# Shaping a nanobody interface on an S4 domain

The target is the S4 RNA-binding domain of tyrosine–tRNA ligase from *Cereibacter sphaeroides*. The site comprises a helix, the loop that follows it and a nearby strand. The binder is a 119-residue nanobody.

Target sequence: LSVAHFLVAAGLVASGKEAKRLVAESGLRFNNEPVGDANAPVTAATVGEELKVSIGRKKHKLVRLS

Starting nanobody: QLQLQESGPGLVKPSETLSLTCTVSGGSVSEPGYIWGWIRQPPGKGLEWIGHISNLGIVTYEPSLENRVTISVDTSKNQFSLKLSSVTAADTAVYYCAREDSFGNIDHRGQGTLVTVSS

This is the structural model for those sequences.
Amino acid sequence: LSVAHFLVAAGLVASGKEAKRLVAESGLRFNNEPVGDANAPVTAATVGEELKVSIGRKKHKLVRLS
Amino acid sequence: QLQLQESGPGLVKPSETLSLTCTVSGGSVSEPGYIWGWIRQPPGKGLEWIGHISNLGIVTYEPSLENRVTISVDTSKNQFSLKLSSVTAADTAVYYCAREDSFGNIDHRGQGTLVTVSS
Repeated sequence: LSVAHFLVAAGLVASGKEAKRLVAESGLRFNNEPVGDANAPVTAATVGEELKVSIGRKKHKLVRLS
Repeated sequence: QLQLQESGPGLVKPSETLSLTCTVSGGSVSEPGYIWGWIRQPPGKGLEWIGHISNLGIVTYEPSLENRVTISVDTSKNQFSLKLSSVTAADTAVYYCAREDSFGNIDHRGQGTLVTVSS
């Protein structure tokens, strides 16, 4: 999965276009680290046991692979 | 035609695990494009989102619940479930299972089941 596809699949954004805009605005962090490429792969190692996804400064969600 | 029905114990002792199952009929938990979620309403308060699971097994949940939340799906029974560990009186609420569309809106919700956390 790409970052954009992962965000849509996780129900965190409505579309890949929205995901790409979020990355372009530097509004996306994984475990507090900025994500710079909406097309970068997301793997099980990226998520680990639990991934904190931050959208802007105030919206945070926790993500796990089940 | 799609229906969601919550089931599970209505009374849970403090420190134990709250466990609920949502049975889906008239649709499939595996259907792409839908996300299956849990929300709750404590007495006298507004609705609180707990978390959801996608058809790909990606679970997303509210950080204030920390690591107490487990959401899973059983495709063979067409069900999804919530476990909330280490409950306290603050977890007393009406619990609803729900289907979310691709925009994050709830388009179907169960009738709700009251879970009371009490000695």

All structures and outcomes here come from computation, not from measurement. Numbering is sequential along each chain and follows no antibody scheme.

In the starting model, the binder's CDR2 runs alongside the target strand, with Gly57, Val59 and Tyr61 making backbone hydrogen bonds to target Ser66, Arg64 and Leu62, respectively. Binder Ile58 rests against the helix. Each mutant is compared with its parent, the best design so far, and only a mutant that ranks higher passes its replacements on.

## CDR2 along the target strand

The I35L/L56F/Y61D mutant is built from the starting design and is predicted to be the weaker binder. Leu35 and Phe56 make closer contact with target Gly11 and Ala9, respectively. Asp61 keeps the backbone bond and forms a salt bridge with target Arg64, but loses the tyrosine's hydrogen bond to target Glu50 and its packing against Leu62 and Arg64. A charge pair may be poor compensation for the ring, although no replacement is tested alone.

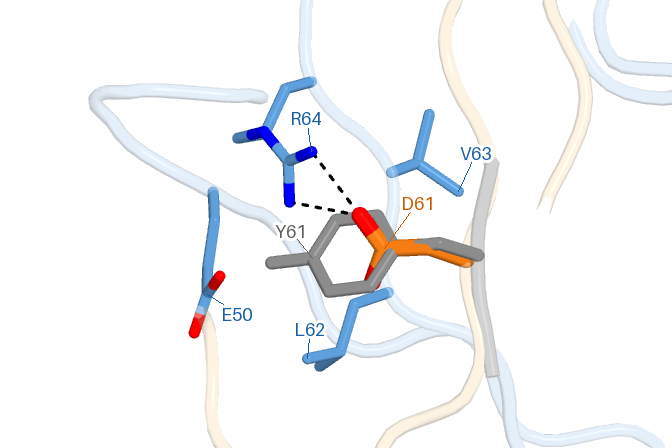
Y61D beside target Glu50, Leu62 and Arg64, with the old side chain gray, the new one orange and target residues blue. These views use one predicted model apiece and draw its polar contacts as dashes; the description keeps to bonds found in a majority of the models.

Once G57S, V59Y and Y61R are in the sequence, predicted affinity is far lower. All three positions bond to the target backbone in the parent, and the mutant has no reliable docked structure. Arginine near target Arg64 could be repelled, but the cause remains uncertain.

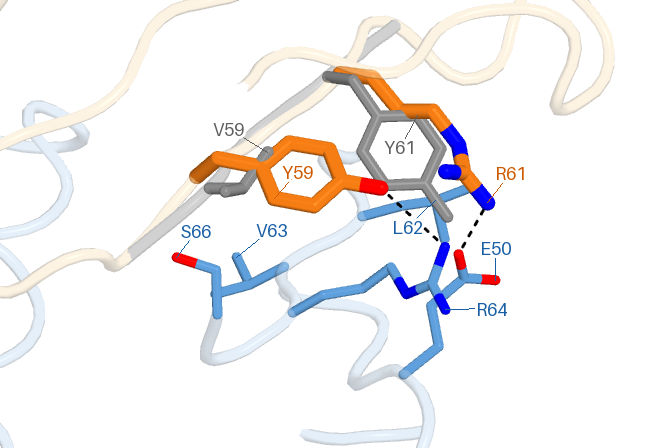
Y61R and V59Y near target Glu50, Leu62, Arg64 and Ser66.

In this binder, I35T, V59F and T60F together sharply reduce modelled binding. The parent's Thr60 hydrogen-bonds to the backbone of target Ala10 and fits against Leu12 and Lys61. The mutant cannot be placed with confidence; a phenyl ring may be too large for this space between helix and strand.

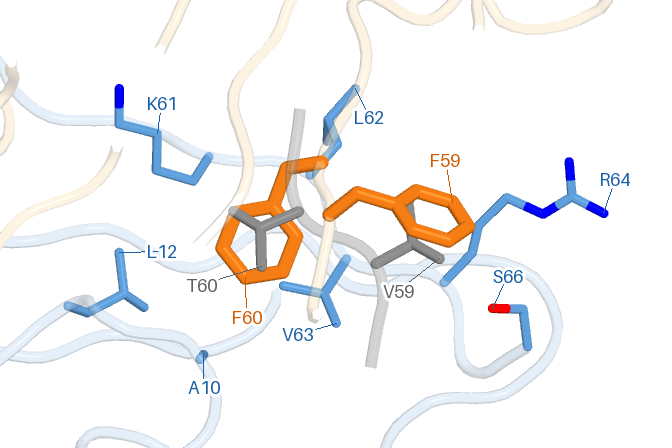
T60F and V59F near target Ala10, Leu12, Lys61 and Arg64.

The T60W/F103V mutant is expected to bind much worse, and its position on the target is unresolved. Since the parent's Phe103 only grazes target Ala14, suspicion falls on the bulky tryptophan replacing the closely packed Thr60.

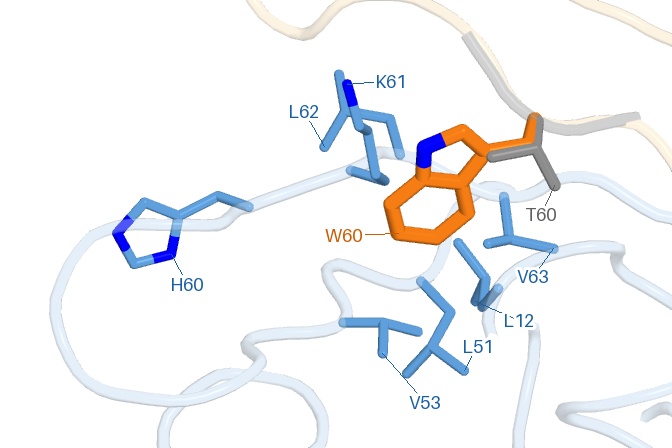
T60W, with the mutant laid onto the parent's pose, near target Leu12, Lys61 and Val63.

Built from the same parent, the H52T/G57F/T60Y mutant is a far weaker binder in the prediction. His52 normally hydrogen-bonds to the backbone of target Ala10 and lies against Gly11. No dependable complex emerges, so shortening this side chain cannot be separated from adding bulk at binder positions 57 and 60.

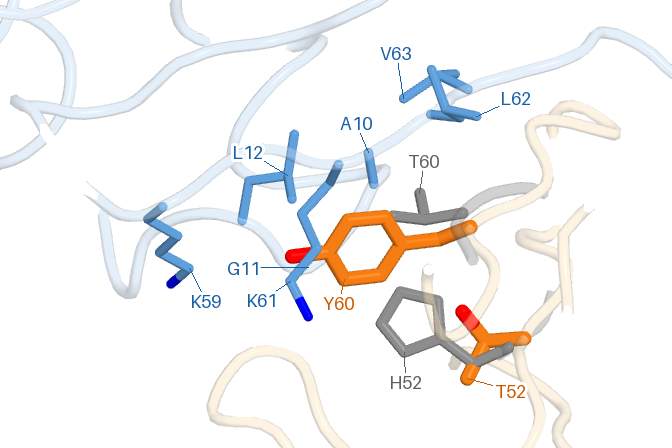
T60Y and H52T near target Ala10, Gly11, Leu12 and Lys61.

## CDR1 and CDR2 at the target helix

With I35F alone in the sequence, computed affinity is much higher. Ile35 only brushes target Ala9, Ala10 and Gly11, whereas Phe35 packs against them. These small residues probably leave a shallow surface that a broad ring can cover. The gain comes despite a lost hydrogen bond between binder Asn67 and target Arg64, and this mutant becomes the parent.

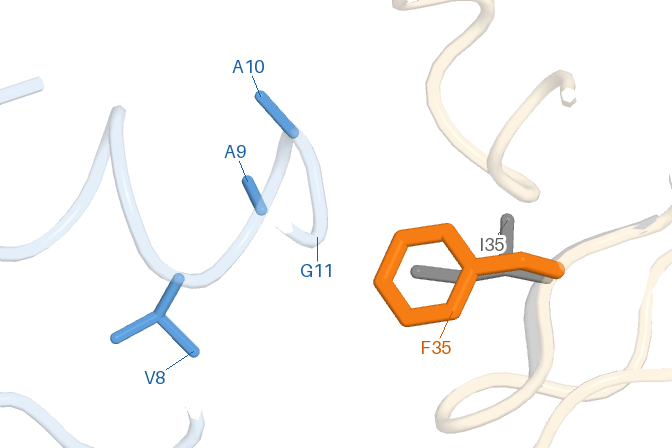
I35F beside target Val8, Ala9, Ala10 and Gly11.

Together, G57A and I58P greatly reduce predicted binding. Ile58 supplies nonpolar contact with target Phe6, Ala9 and Ala10 in the parent, while the mutant finds no convincing placement. Losing a flexible glycine and adding a rigid proline could also distort the backbone that pairs with the strand.

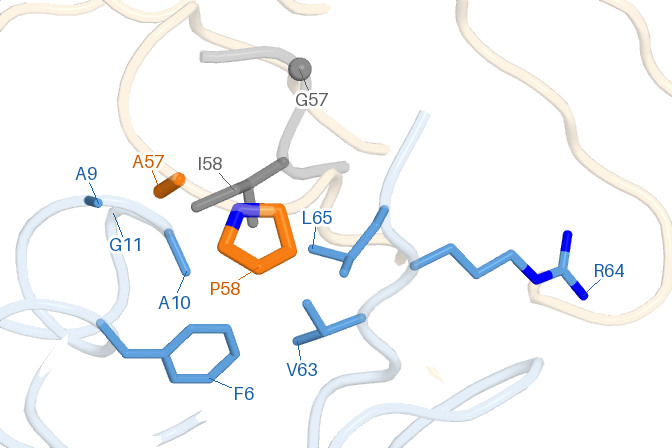
I58P and G57A, superposed on the parent's pose, near target Phe6, Ala9 and Ala10.

The S54W/T60D/Y61T mutant is predicted to bind far worse, with no trustworthy geometry. Ser54 has only marginal contact with target Ala9, so the other replacements seem likelier causes. Asp60 would bring a charge beside target Leu12, and Thr61 lacks the ring that covers target Leu62 and Arg64.

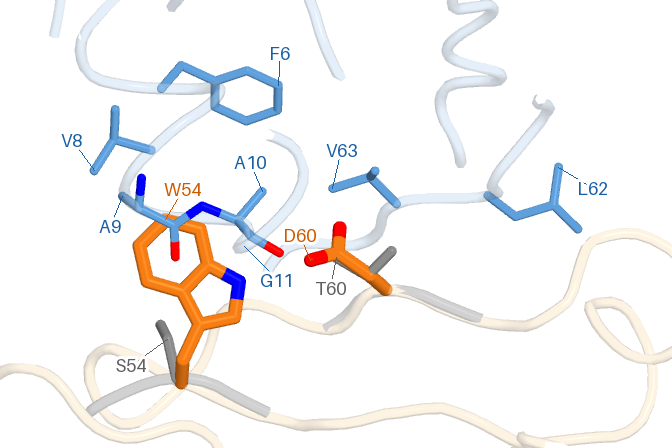
T60D and S54W, laid onto the parent's pose, near target Ala9, Ala10, Gly11 and Leu62.

## CDR3 at the target loop, and the start of CDR2

The I53V/S102N/F103P mutant, made from the Phe35 parent, is modelled as the stronger binder. Phe103 in that parent packs only against target Ala14, but Pro103 lies along Gly11, Leu12, Val13 and Ala14. Its compact ring may follow this loop more closely. Val53 makes no persistent contact and Asn102 only skims target Ala14, so proline is the plausible but unproven contributor. All three replacements are carried forward.

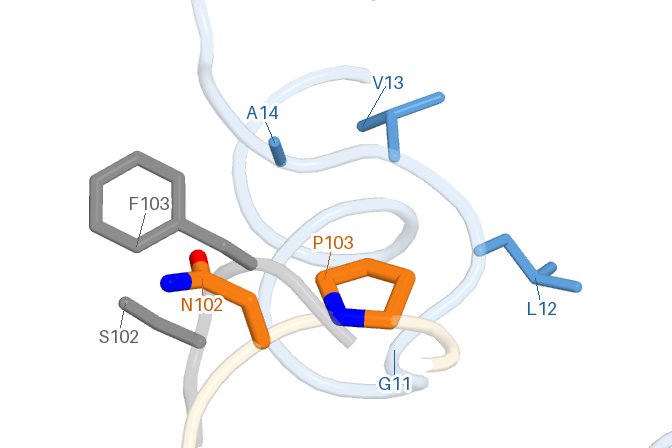
F103P and S102N, with the old binder laid onto the new pose, beside target Gly11 through Ala14.

Once H52W, G57Y and P103F are introduced, expected affinity falls steeply, and the binding mode is uncertain. The mutant gives up the proline that fits the target loop and the histidine that bonds to target Ala10. It also puts a large ring in place of Gly57, beside target Ser66. Any of these could matter.

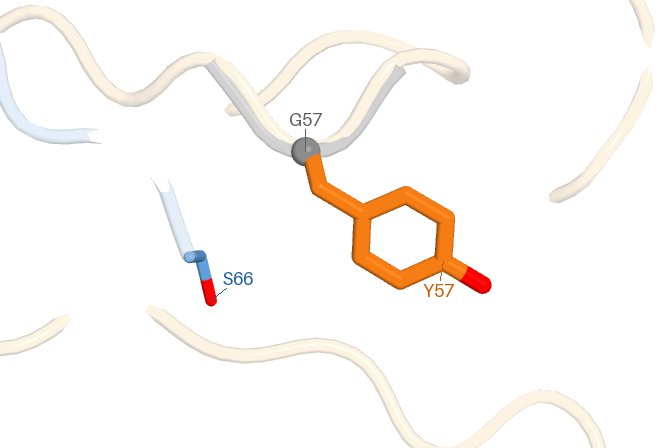
G57Y beside target Ser66.

In this binder, V53L does not appreciably alter predicted binding. Leu53 just reaches target Ser66, whereas valine has no lasting contact, suggesting a peripheral position that tolerates either aliphatic side chain. The parent keeps Val53.

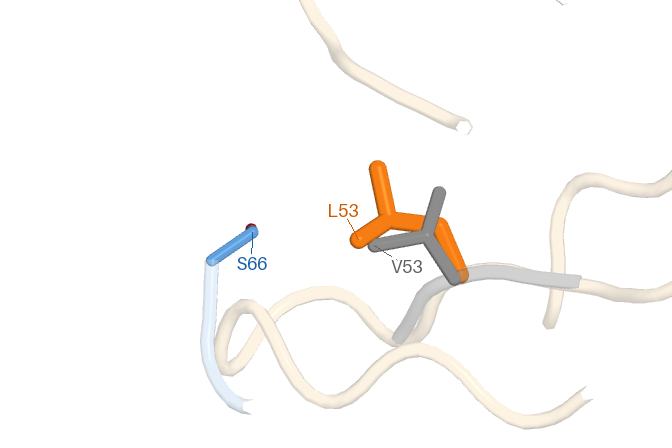
V53L near target Ser66.

## CDR2 between helix and strand

The I58D/V59W mutant binds much worse, according to the prediction, and has no well-defined pose. Aspartate is probably a poor substitute for isoleucine against nonpolar target Phe6, Ala9 and Ala10. Tryptophan may also disturb the backbone pairing of binder position 59 with target Arg64.

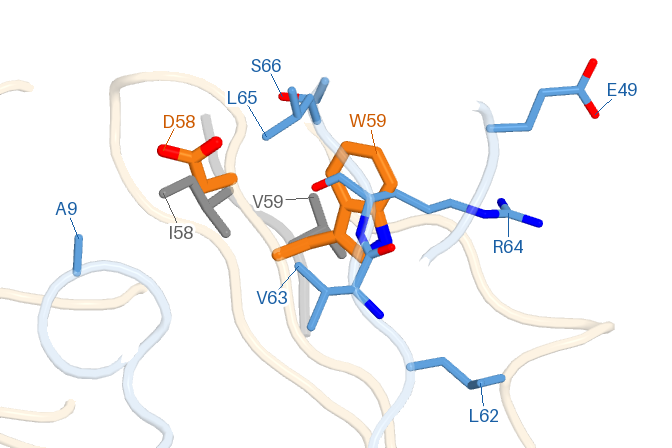
I58D and V59W, superposed on the parent's pose, near target Ala9, Arg64 and Ser66.

Derived from the same parent, the S54I/G57P mutant is computed to be by far the weaker binder. Ser54 scarcely meets target Ala9, but Gly57 bonds through its backbone to target Ser66. Proline lacks an amide hydrogen and restricts backbone angles, which could break this pairing, though there is no reliable complex to inspect.

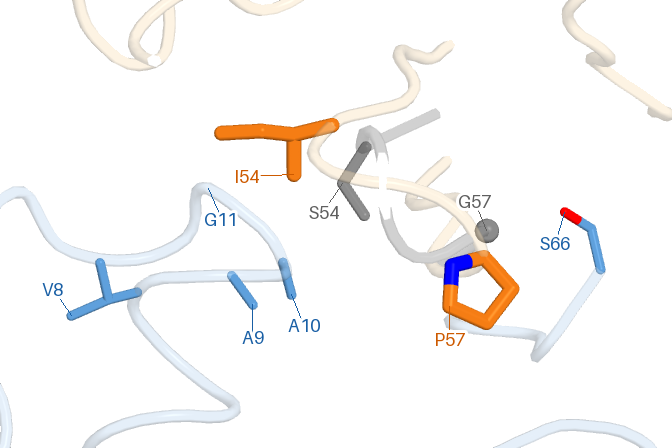
G57P and S54I near target Ala9, Ala10 and Ser66.

With Y61P and N102R in place, predicted affinity is far lower. Pro61 retains only glancing contact with target Leu62 and Arg64, and the hydrogen bonds to these residues and Glu50 disappear. Arg102 gives up a faint contact with target Ala14. Elsewhere, binder Trp49, His52 and Thr60 lose packing while Val59 and Val73 gain contacts, suggesting that the nanobody shifts when the pairing at position 61 breaks.

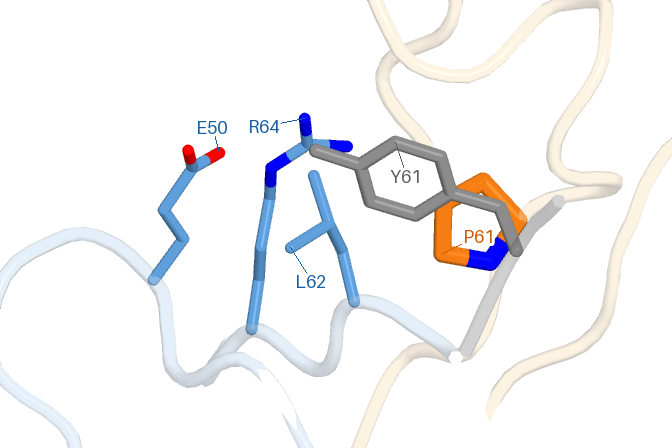
Y61P beside target Glu50, Leu62 and Arg64.

The combination of T60N, Y61I and P103H strongly reduces modelled binding. It replaces side chains that meet target Ala10 in the helix, Leu62 in the strand and Gly11 through Ala14 in the loop. With no credible docked structure, the loss cannot be traced to any one of them.

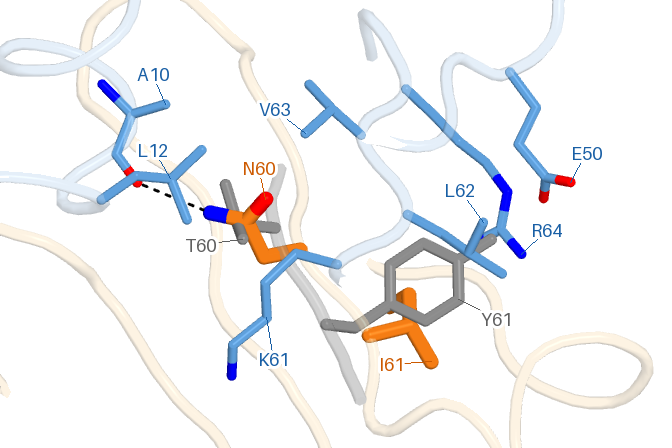
T60N and Y61I near target Ala10, Leu12, Glu50 and Arg64.

The T60V/N102S mutant is expected to bind better, and both replacements are kept. Val60 loses threonine's hydrogen bond to target Ala10 but packs against that residue as well as Leu12 and Lys61. Valine has nearly the same shape as threonine, so this space seems to reward fit more than polarity. Ser102, the starting residue, makes no stable contact, although its effect is not isolated.

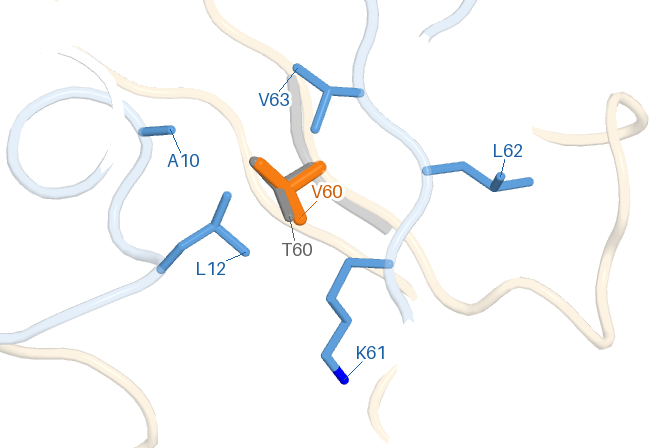
T60V among target Ala10, Leu12, Lys61 and Val63.

## The complete interface

The best design carries I35F, I53V, T60V and F103P. It is predicted to bind far better than the starting nanobody, and its interface is modelled with confidence.

Final nanobody: QLQLQESGPGLVKPSETLSLTCTVSGGSVSEPGYFWGWIRQPPGKGLEWIGHVSNLGIVVYEPSLENRVTISVDTSKNQFSLKLSSVTAADTAVYYCAREDSPGNIDHRGQGTLVTVSS

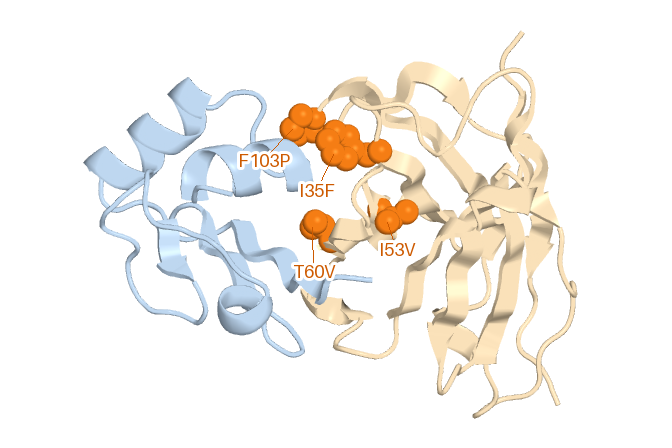
The final complex, with the target pale blue, the binder pale orange and side chains that differ from the start shown as orange spheres.

Along the target strand, the predictions favor a CDR2 that preserves backbone pairing through Gly57, Val59 and Tyr61, with the tyrosine also packing on the strand and reaching target Glu50. Binder framework residues Trp49, Glu62 and Pro63 support this arrangement around target Lys61.

At the target helix and loop, they favor an aromatic ring at binder position 35, a hydrogen-bonding histidine at 52, a nonpolar isoleucine at 58, a small branched valine at 60 and a compact proline at 103. Binder positions 53 and 102 appear peripheral.

They disfavor replacing Gly57 or Tyr61, putting proline or aspartate at 58, adding aromatic bulk at 59 or 60, and placing aspartate or asparagine at 60. These cautions all come from combined replacements, and among the gains only that of Phe35 is isolated.